Side-chain swaps in a nanobody against Exosporium protein C

The target is Exosporium protein C from Bacillaceae.

Target sequence: MAKQIFGFGSSVPTSASESLNRTIPMTPQSIKLAAFGLFVPNQSNNVLLNATVGVKATALTPTALFTIFRNSAVIFTTRITLDEDVGDFQTISFQAIETNAPGGYHSYSVRVELDSSLLLDQAEVIGPITFSGYSIG

Starting nanobody, with each chain numbered sequentially as shown: QVKLQESGGGLVQPGESLTLSCAVSVRINDNFKMGWYRQAPGKQREMVASIWYDGFLLYLDSVKGRFTVSRDNTKNTVKLQMNSLKPEDTAIYYCNASNFDDDGQRNYWGQGTQVTVSS

Structure prediction before any mutation:
């Protein structure tokens, strides 16, 4: 059985570590890291999404929450706990899979926020930021 | 202007339950995430539970299994059922509405309701 790629989308704001110093805001505030459009056929489809984001704790042990949206709907979340004393530069890569994605043209985006209870937790997005996806059916 | 009003806070004993309610003053469109956040003295505000318009849920790990968030779209209310309360749950609880659009994210907050679990 042959599968087809019906679409590809990508957003690569930066491909280099230490190319950014974007403060990650405390929940519920968040920042959008990347977004792209993707067509999904009306038939039952899989959407495969990939992201790579470089981050750095700048104080204490923040937890970063990454969220992938299809339009306004959350389709994927992941967390990473950072430690200023242990790792200066952290790169997180994650893959999200939607089965039975609705048909149509969608905007996929990835956002980040701090999901931490410590008063002085701080972190930044330092790059890279790559975000891409395929519509496969 | 969106206004949020919390109710249902109070003083309880450990192991007891409370139900918090959040009433929204205007119609909230499909792009809203609703949530409950709490802040104890000297700590940063933390997410307790959130619910998206399509029913997707997130919970703070320490409240999973004890707290349940739900939304009534016909009444524009969000509730937080808090069971098996512990002294560590003592905080001001805030309702939040987050609207996502092309310009980014807008956040609306309630005034907060105090929950105190005696030690």

All structures and outcomes here are computed predictions, untested by experiment.

Mutant 1. Is the binder likely to gain or lose affinity with arginine in place of its CDR3 residue Asn107? Prediction: Likely to lose affinity. Asn107 only grazes target Pro28 and Gln29, and with arginine the binder has no reliable placement. A long, charged side chain may be a poor match for this target loop.

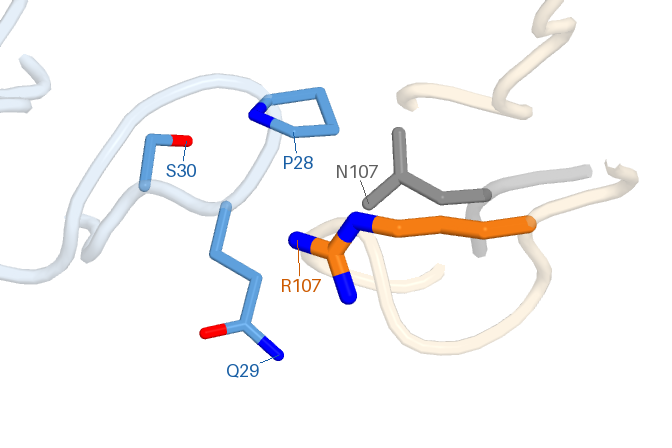
Arginine (orange) in place of Asn107 (gray), with target Pro28, Gln29 and Ser30 (blue). Throughout, dashed lines are the polar contacts of just the one model drawn; a bond that most other predictions lack is treated as absent in the text.

Mutant 2. Could aspartate in place of Asn31 in CDR1, plus histidine in place of Asn107, give the binder a tighter hold? Prediction: No, a looser hold. Asn31 rests against target Ser72 and hydrogen-bonds to it, while Asn107 skims target Pro28 and Gln29. The mutant's position is uncertain, and neither swap can be blamed alone.

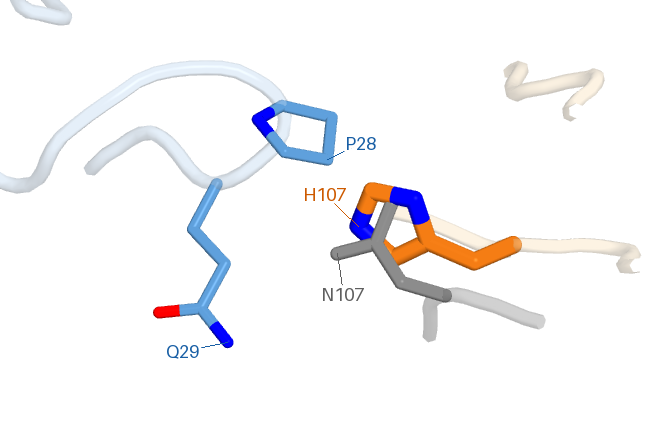
Histidine in place of Asn107, with target Pro28 and Gln29.

Mutant 3. Does isoleucine in place of binder Asn107 help, hurt or make no difference? Prediction: Helps. A glancing contact with target Pro28 and Gln29 becomes real packing, probably because a branched hydrocarbon suits the nonpolar proline ring. Binder Met47 and Trp52 also gain contact with target Thr27 and Leu65, respectively. This mutant becomes the baseline.

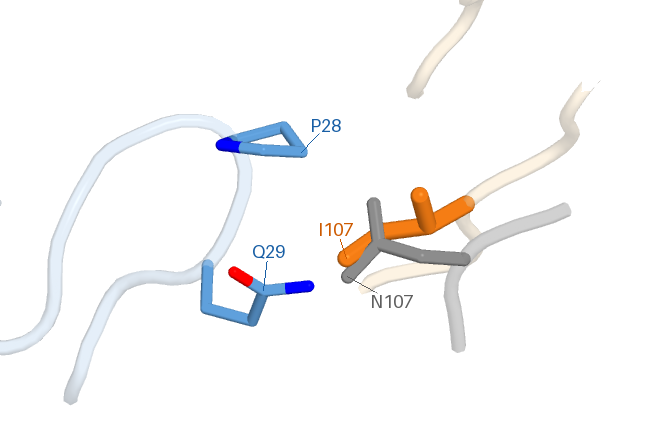
Isoleucine in place of Asn107, with target Pro28 and Gln29.

Mutant 4. Is affinity likely to rise or fall with arginine in place of Leu58 in CDR2? Prediction: Likely to fall. Leucine lies against target Asp115. Arginine forms a salt bridge with that residue and reaches target Leu65, but also presses against target Arg79. Repulsion between the positive charges may outweigh the new bridge.

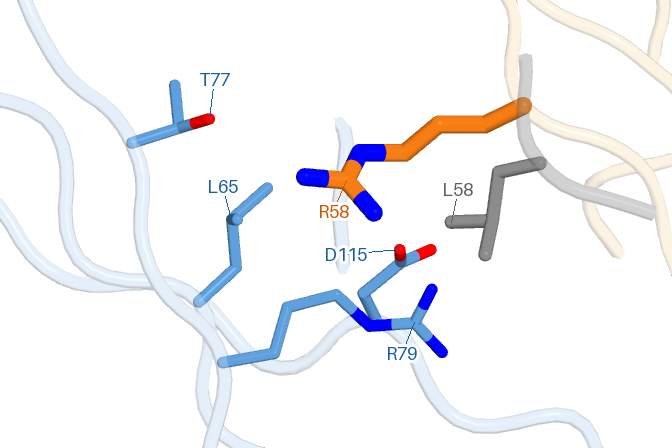
Arginine in place of Leu58, with target Leu65, Arg79 and Asp115.

Mutant 5. Could tyrosine in place of Asn31 tighten the binder's hold? Prediction: No, it loosens. In this baseline Asn31 only brushes target Ser72 and Ala73. Tyrosine packs against both, but binder Tyr37 and Met47 lose their packing with target Thr27, so the local gain may carry a greater cost elsewhere.

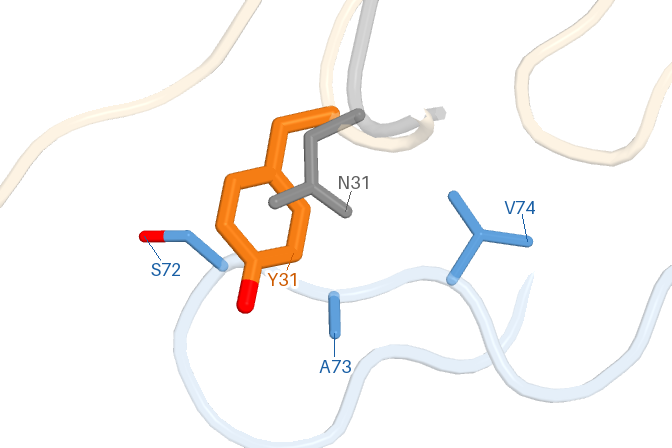
Tyrosine in place of Asn31, with target Ser72, Ala73 and Val74.

Mutant 6. How does asparagine in place of Gln105 in CDR3 rate: helpful, harmful or neutral? Prediction: Harmful. Glutamine hydrogen-bonds to the target backbone at Pro28 and Ser30, and to the Ser30 side chain. The mutant cannot be placed with confidence. Asparagine keeps the amide but is one carbon shorter, and may not reach these partners.

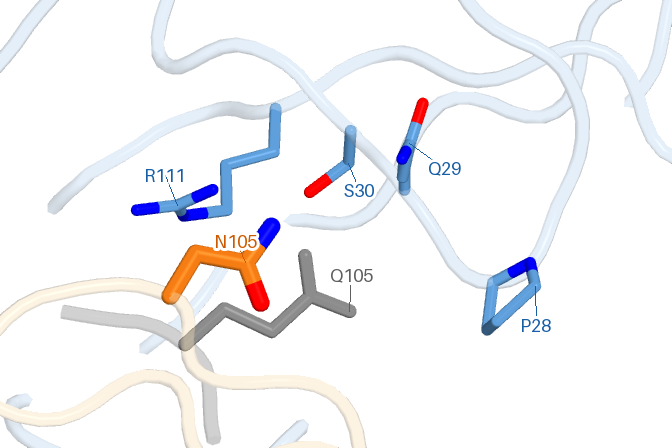
Asparagine in place of Gln105, with target Pro28, Gln29 and Ser30.

Mutant 7. Is the binder likely to gain or lose affinity with tyrosine in place of Ile107? Prediction: Likely to lose a great deal. Isoleucine fits against target Pro28 and Gln29, whereas tyrosine yields no dependable arrangement. Its ring may be too bulky for this spot.

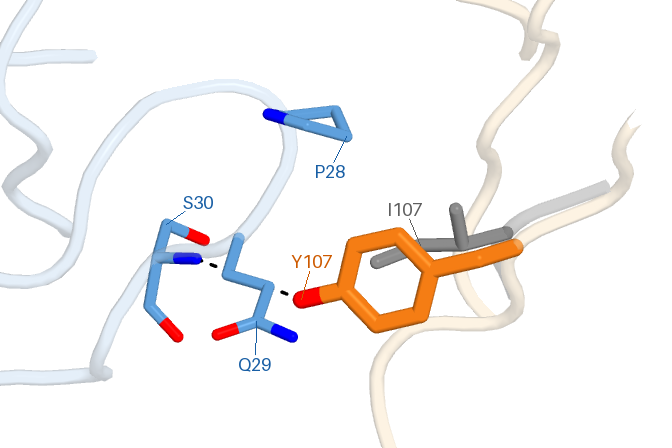
Tyrosine in place of Ile107, with target Pro28, Gln29 and Ser30.

Mutant 8. Could glutamate in place of Asp30 in CDR1, with phenylalanine in place of Trp52 in CDR2, give a tighter hold? Prediction: Yes, much tighter. Neither acid at position 30 keeps a lasting target contact. Trp52 meets target Leu65, while the smaller phenylalanine also meets target Thr27 and Asp115. The binder shifts, gaining hydrogen bonds from its Asn31 to the target Val74 backbone and from its Asp54 to target Thr77, though its Tyr37 and Met47 stop packing against Thr27. The smaller ring may permit better seating, but the swaps are not tested separately. Both enter the baseline.

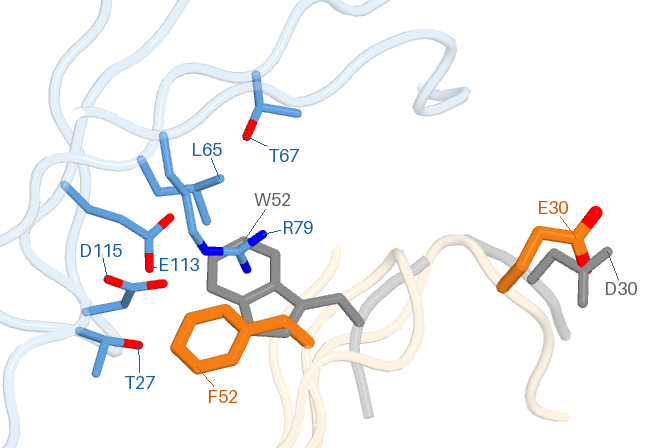
Phenylalanine in place of Trp52 and glutamate in place of Asp30, with target Thr27, Leu65 and Asp115.

Mutant 9. Does arginine in place of binder Gln105 help, hurt or change nothing? Prediction: Hurts badly. Arginine adds a salt bridge to target Glu113 but gives up glutamine's bond to the target Ser30 backbone and its packing against Gln29. Binder Lys33 also loses its bond to the target Pro28 backbone. Fitting this loop seems to matter more than adding a charge pair.

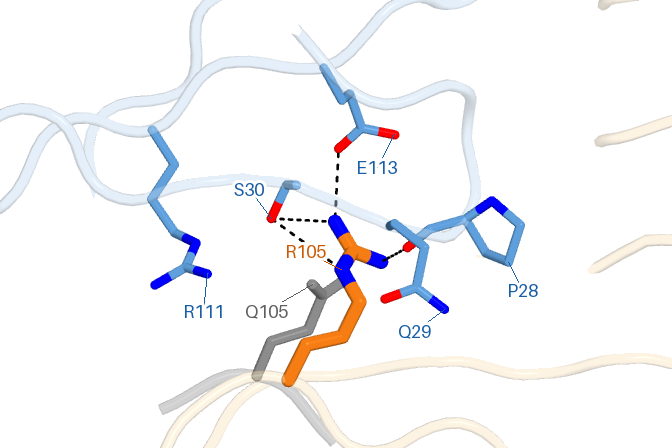
Arginine in place of Gln105, with target Pro28, Gln29, Ser30 and Glu113.

Mutant 10. Is affinity likely to rise or fall with arginine in place of Tyr53 and leucine in place of Phe56, both in CDR2? Prediction: Likely to fall sharply. Tyr53 covers target Thr67 and Val74, and Phe56 leans on target Arg79. No trustworthy placement emerges without these rings. Lost aromatic packing is a plausible cause, though each swap's share is unknown.

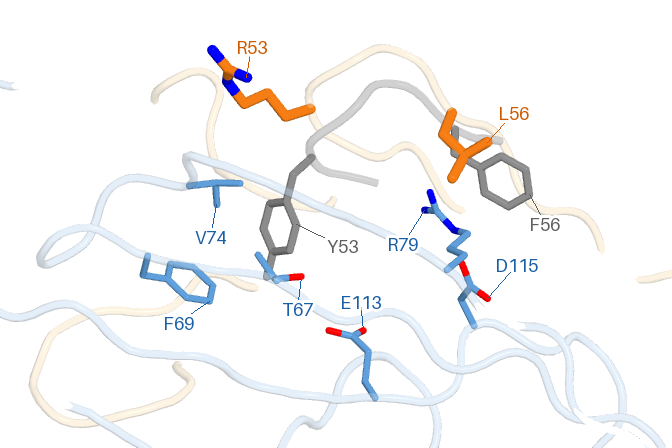
Arginine in place of Tyr53 and leucine in place of Phe56, laid onto the earlier pose, with target Thr67, Val74 and Arg79.

Mutant 11. Could asparagine in place of Ile107 give the current baseline a tighter hold? Prediction: No, a far looser one. Packing against target Pro28 and Gln29 fades to a light touch. The binder shifts, and its Asn31 loses target Ala73 and Val74, suggesting that isoleucine helps position the wider interface.

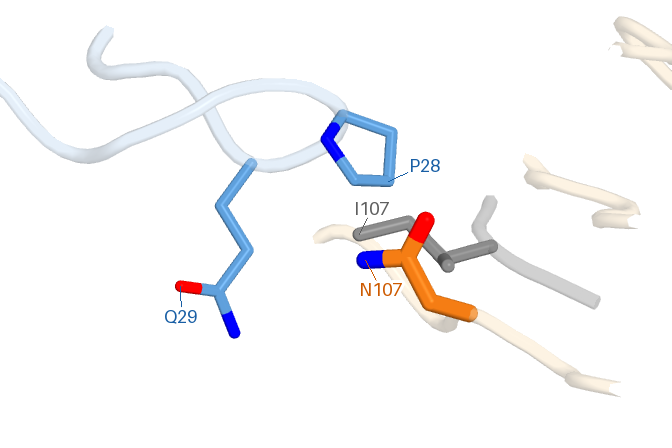
Asparagine in place of Ile107, with target Pro28 and Gln29.

Mutant 12. Is leucine in place of Phe52, with tyrosine in place of Phe56, helpful, harmful or neutral for the binder? Prediction: Harmful. Either ring at position 56 lies against target Arg79. Leucine keeps phenylalanine's contact with target Asp115 but misses Thr27 and Leu65, which may explain the decline.

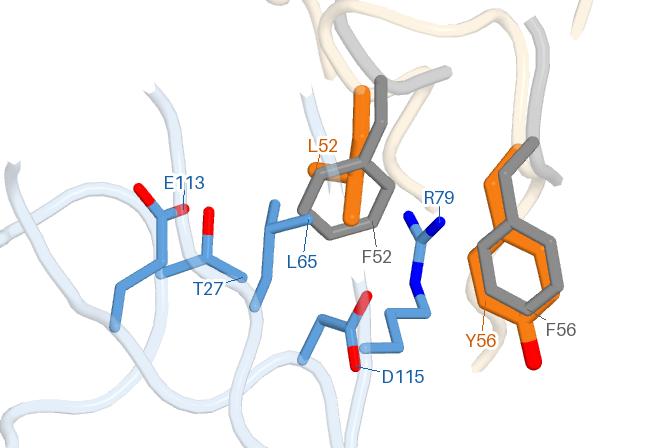
Leucine in place of Phe52 and tyrosine in place of Phe56, with target Thr27, Leu65, Arg79 and Asp115.

Mutant 13. Is the binder likely to gain or lose affinity with arginine in place of Lys33 in CDR1? Prediction: Likely to lose heavily. Both residues hydrogen-bond to target Thr27 and pair with target Glu113, but only lysine packs against target Pro28 and bonds to its backbone. The binder also shifts, perhaps to accommodate arginine's broader tip.

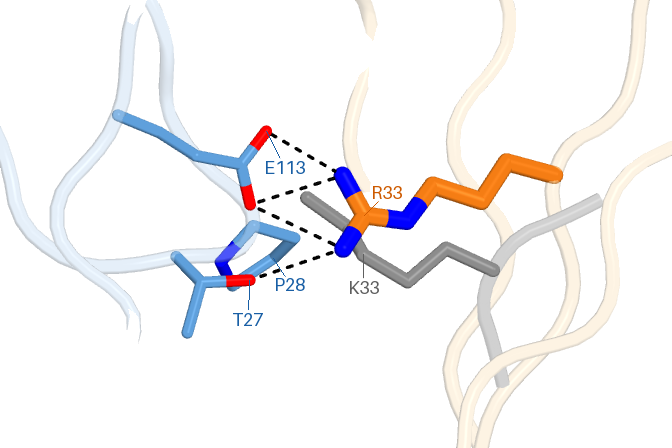
Arginine in place of Lys33, with target Thr27, Pro28 and Glu113.

Mutant 14. Could lysine in place of Phe52 tighten the binder's hold? Prediction: No, a looser hold. Lysine forms salt bridges with target Glu113 and Asp115 and a hydrogen bond to target Thr27, while binder Lys33 loses its own bond to Thr27. The ring's packing against target Thr27 and Leu65 disappears, and the polar contacts apparently cannot compensate.

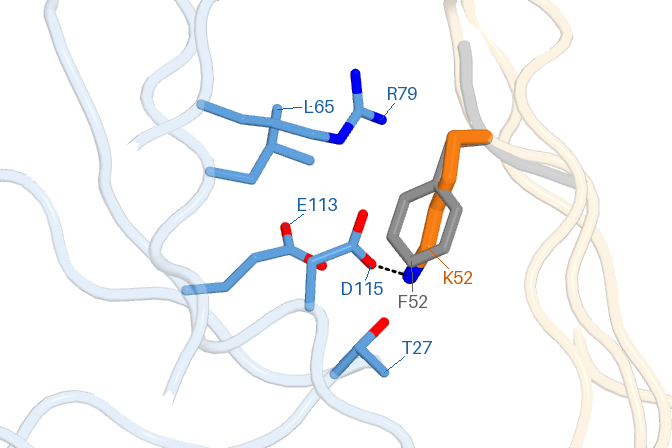
Lysine in place of Phe52, with target Thr27, Leu65, Glu113 and Asp115.

Mutant 15. Does leucine in place of Tyr59 in CDR2 help, hurt or make no difference? Prediction: Hurts greatly. Tyrosine only skims target Ser117, and leucine has no consistent target partner, so these contacts do not explain the size of the loss. The binder shifts, hinting that Tyr59 supports its shape.

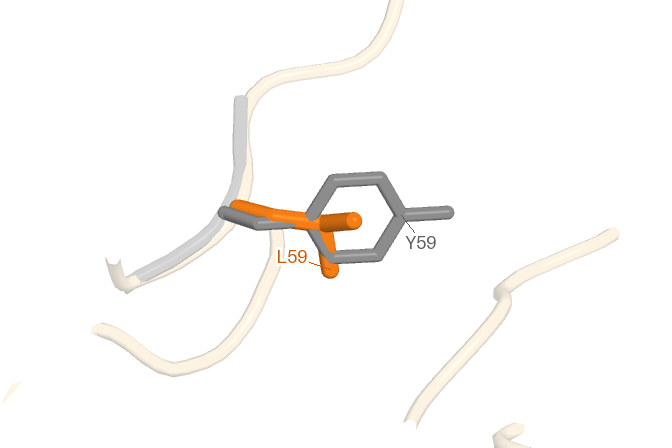
Leucine in place of Tyr59, with the old binder laid onto the new pose and no target residue near enough to draw.

Mutant 16. Is the binder likely to gain or lose affinity with tyrosine in place of Phe56 alone? Prediction: Likely neither; affinity probably holds. Both rings rest against target Arg79, and the baseline keeps phenylalanine. This result points to leucine at position 52 as the costly swap in mutant 12.

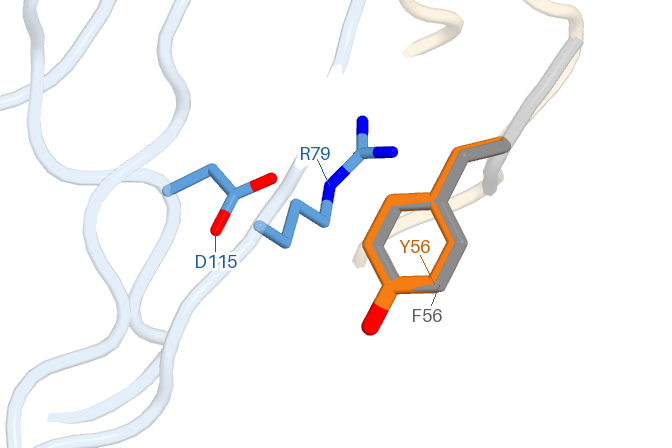
Tyrosine in place of Phe56, with target Arg79 and Asp115.

Mutant 17. Could threonine in place of Phe100 in CDR3 give a tighter hold? Prediction: Yes, a tighter hold. Phenylalanine contacts target Phe69, Ser72 and Arg111. Threonine keeps only Phe69, but binder Tyr53 now reaches that ring too, possibly because the smaller residue leaves room. The swap joins the baseline.

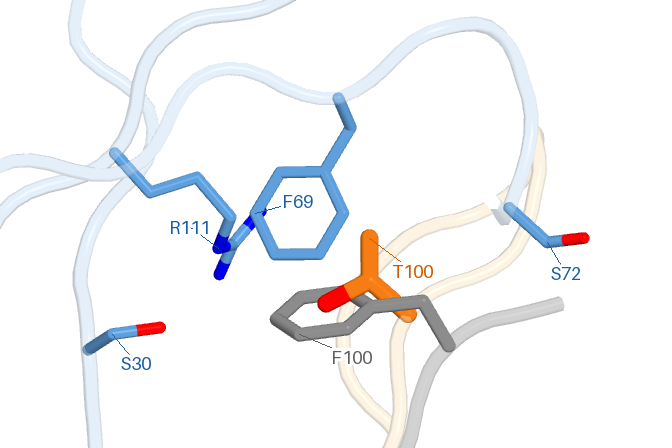
Threonine in place of Phe100, with target Phe69, Ser72 and Arg111.

Mutant 18. Is tyrosine in place of Phe52, with serine in place of Thr100, helpful, harmful or neutral for the binder? Prediction: Harmful. Tyrosine keeps the ring's contacts and adds a hydrogen bond to target Thr27, while serine still meets target Phe69. Binder Asp54 loses packing against target Thr77, yet CDR3 gains contacts with target Ser72 and Ser107. These changes neither clearly explain the loss nor single out one swap.

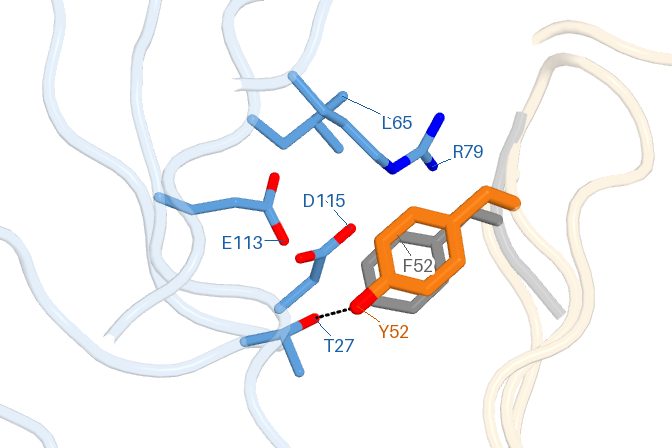
Tyrosine in place of Phe52, with target Thr27, Leu65 and Asp115.

The best design is mutant 17, which carries Glu30, Phe52, Thr100 and Ile107 and is predicted to bind far better than the starting nanobody.

Its sequence: QVKLQESGGGLVQPGESLTLSCAVSVRINENFKMGWYRQAPGKQREMVASIFYDGFLLYLDSVKGRFTVSRDNTKNTVKLQMNSLKPEDTAIYYCNASNTDDDGQRIYWGQGTQVTVSS

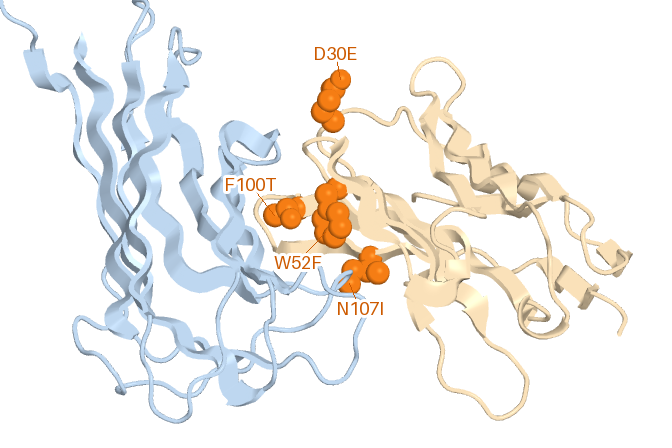
The whole final complex, with the target pale blue, the binder pale orange and side chains that differ from the start as orange spheres.

The predictions favor a close fit to the target loop from Thr27 to Ser30. On the binder, that means branched, nonpolar Ile107 against the proline, Gln105 with the reach to bond to the loop's backbone, and Lys33 linking the loop to target Glu113. Binder Tyr37, Asn96 and Trp109 also surround the proline, though none is varied here.

Across the target's strands, the predictions favor phenylalanine at binder position 52, phenylalanine or tyrosine at 56, and compact threonine at 100, sharing target Phe69 with binder Tyr53. Binder Asp54 complements target Arg79, and Leu58 and Tyr59 are best retained. They disfavor polar or bulky residues at binder position 107, a shorter amide at 105, and new salt bridges that cost packing or bring a positive charge beside target Arg79. Even a swap that preserves charge, such as arginine in place of Lys33, can undo the modelled fit.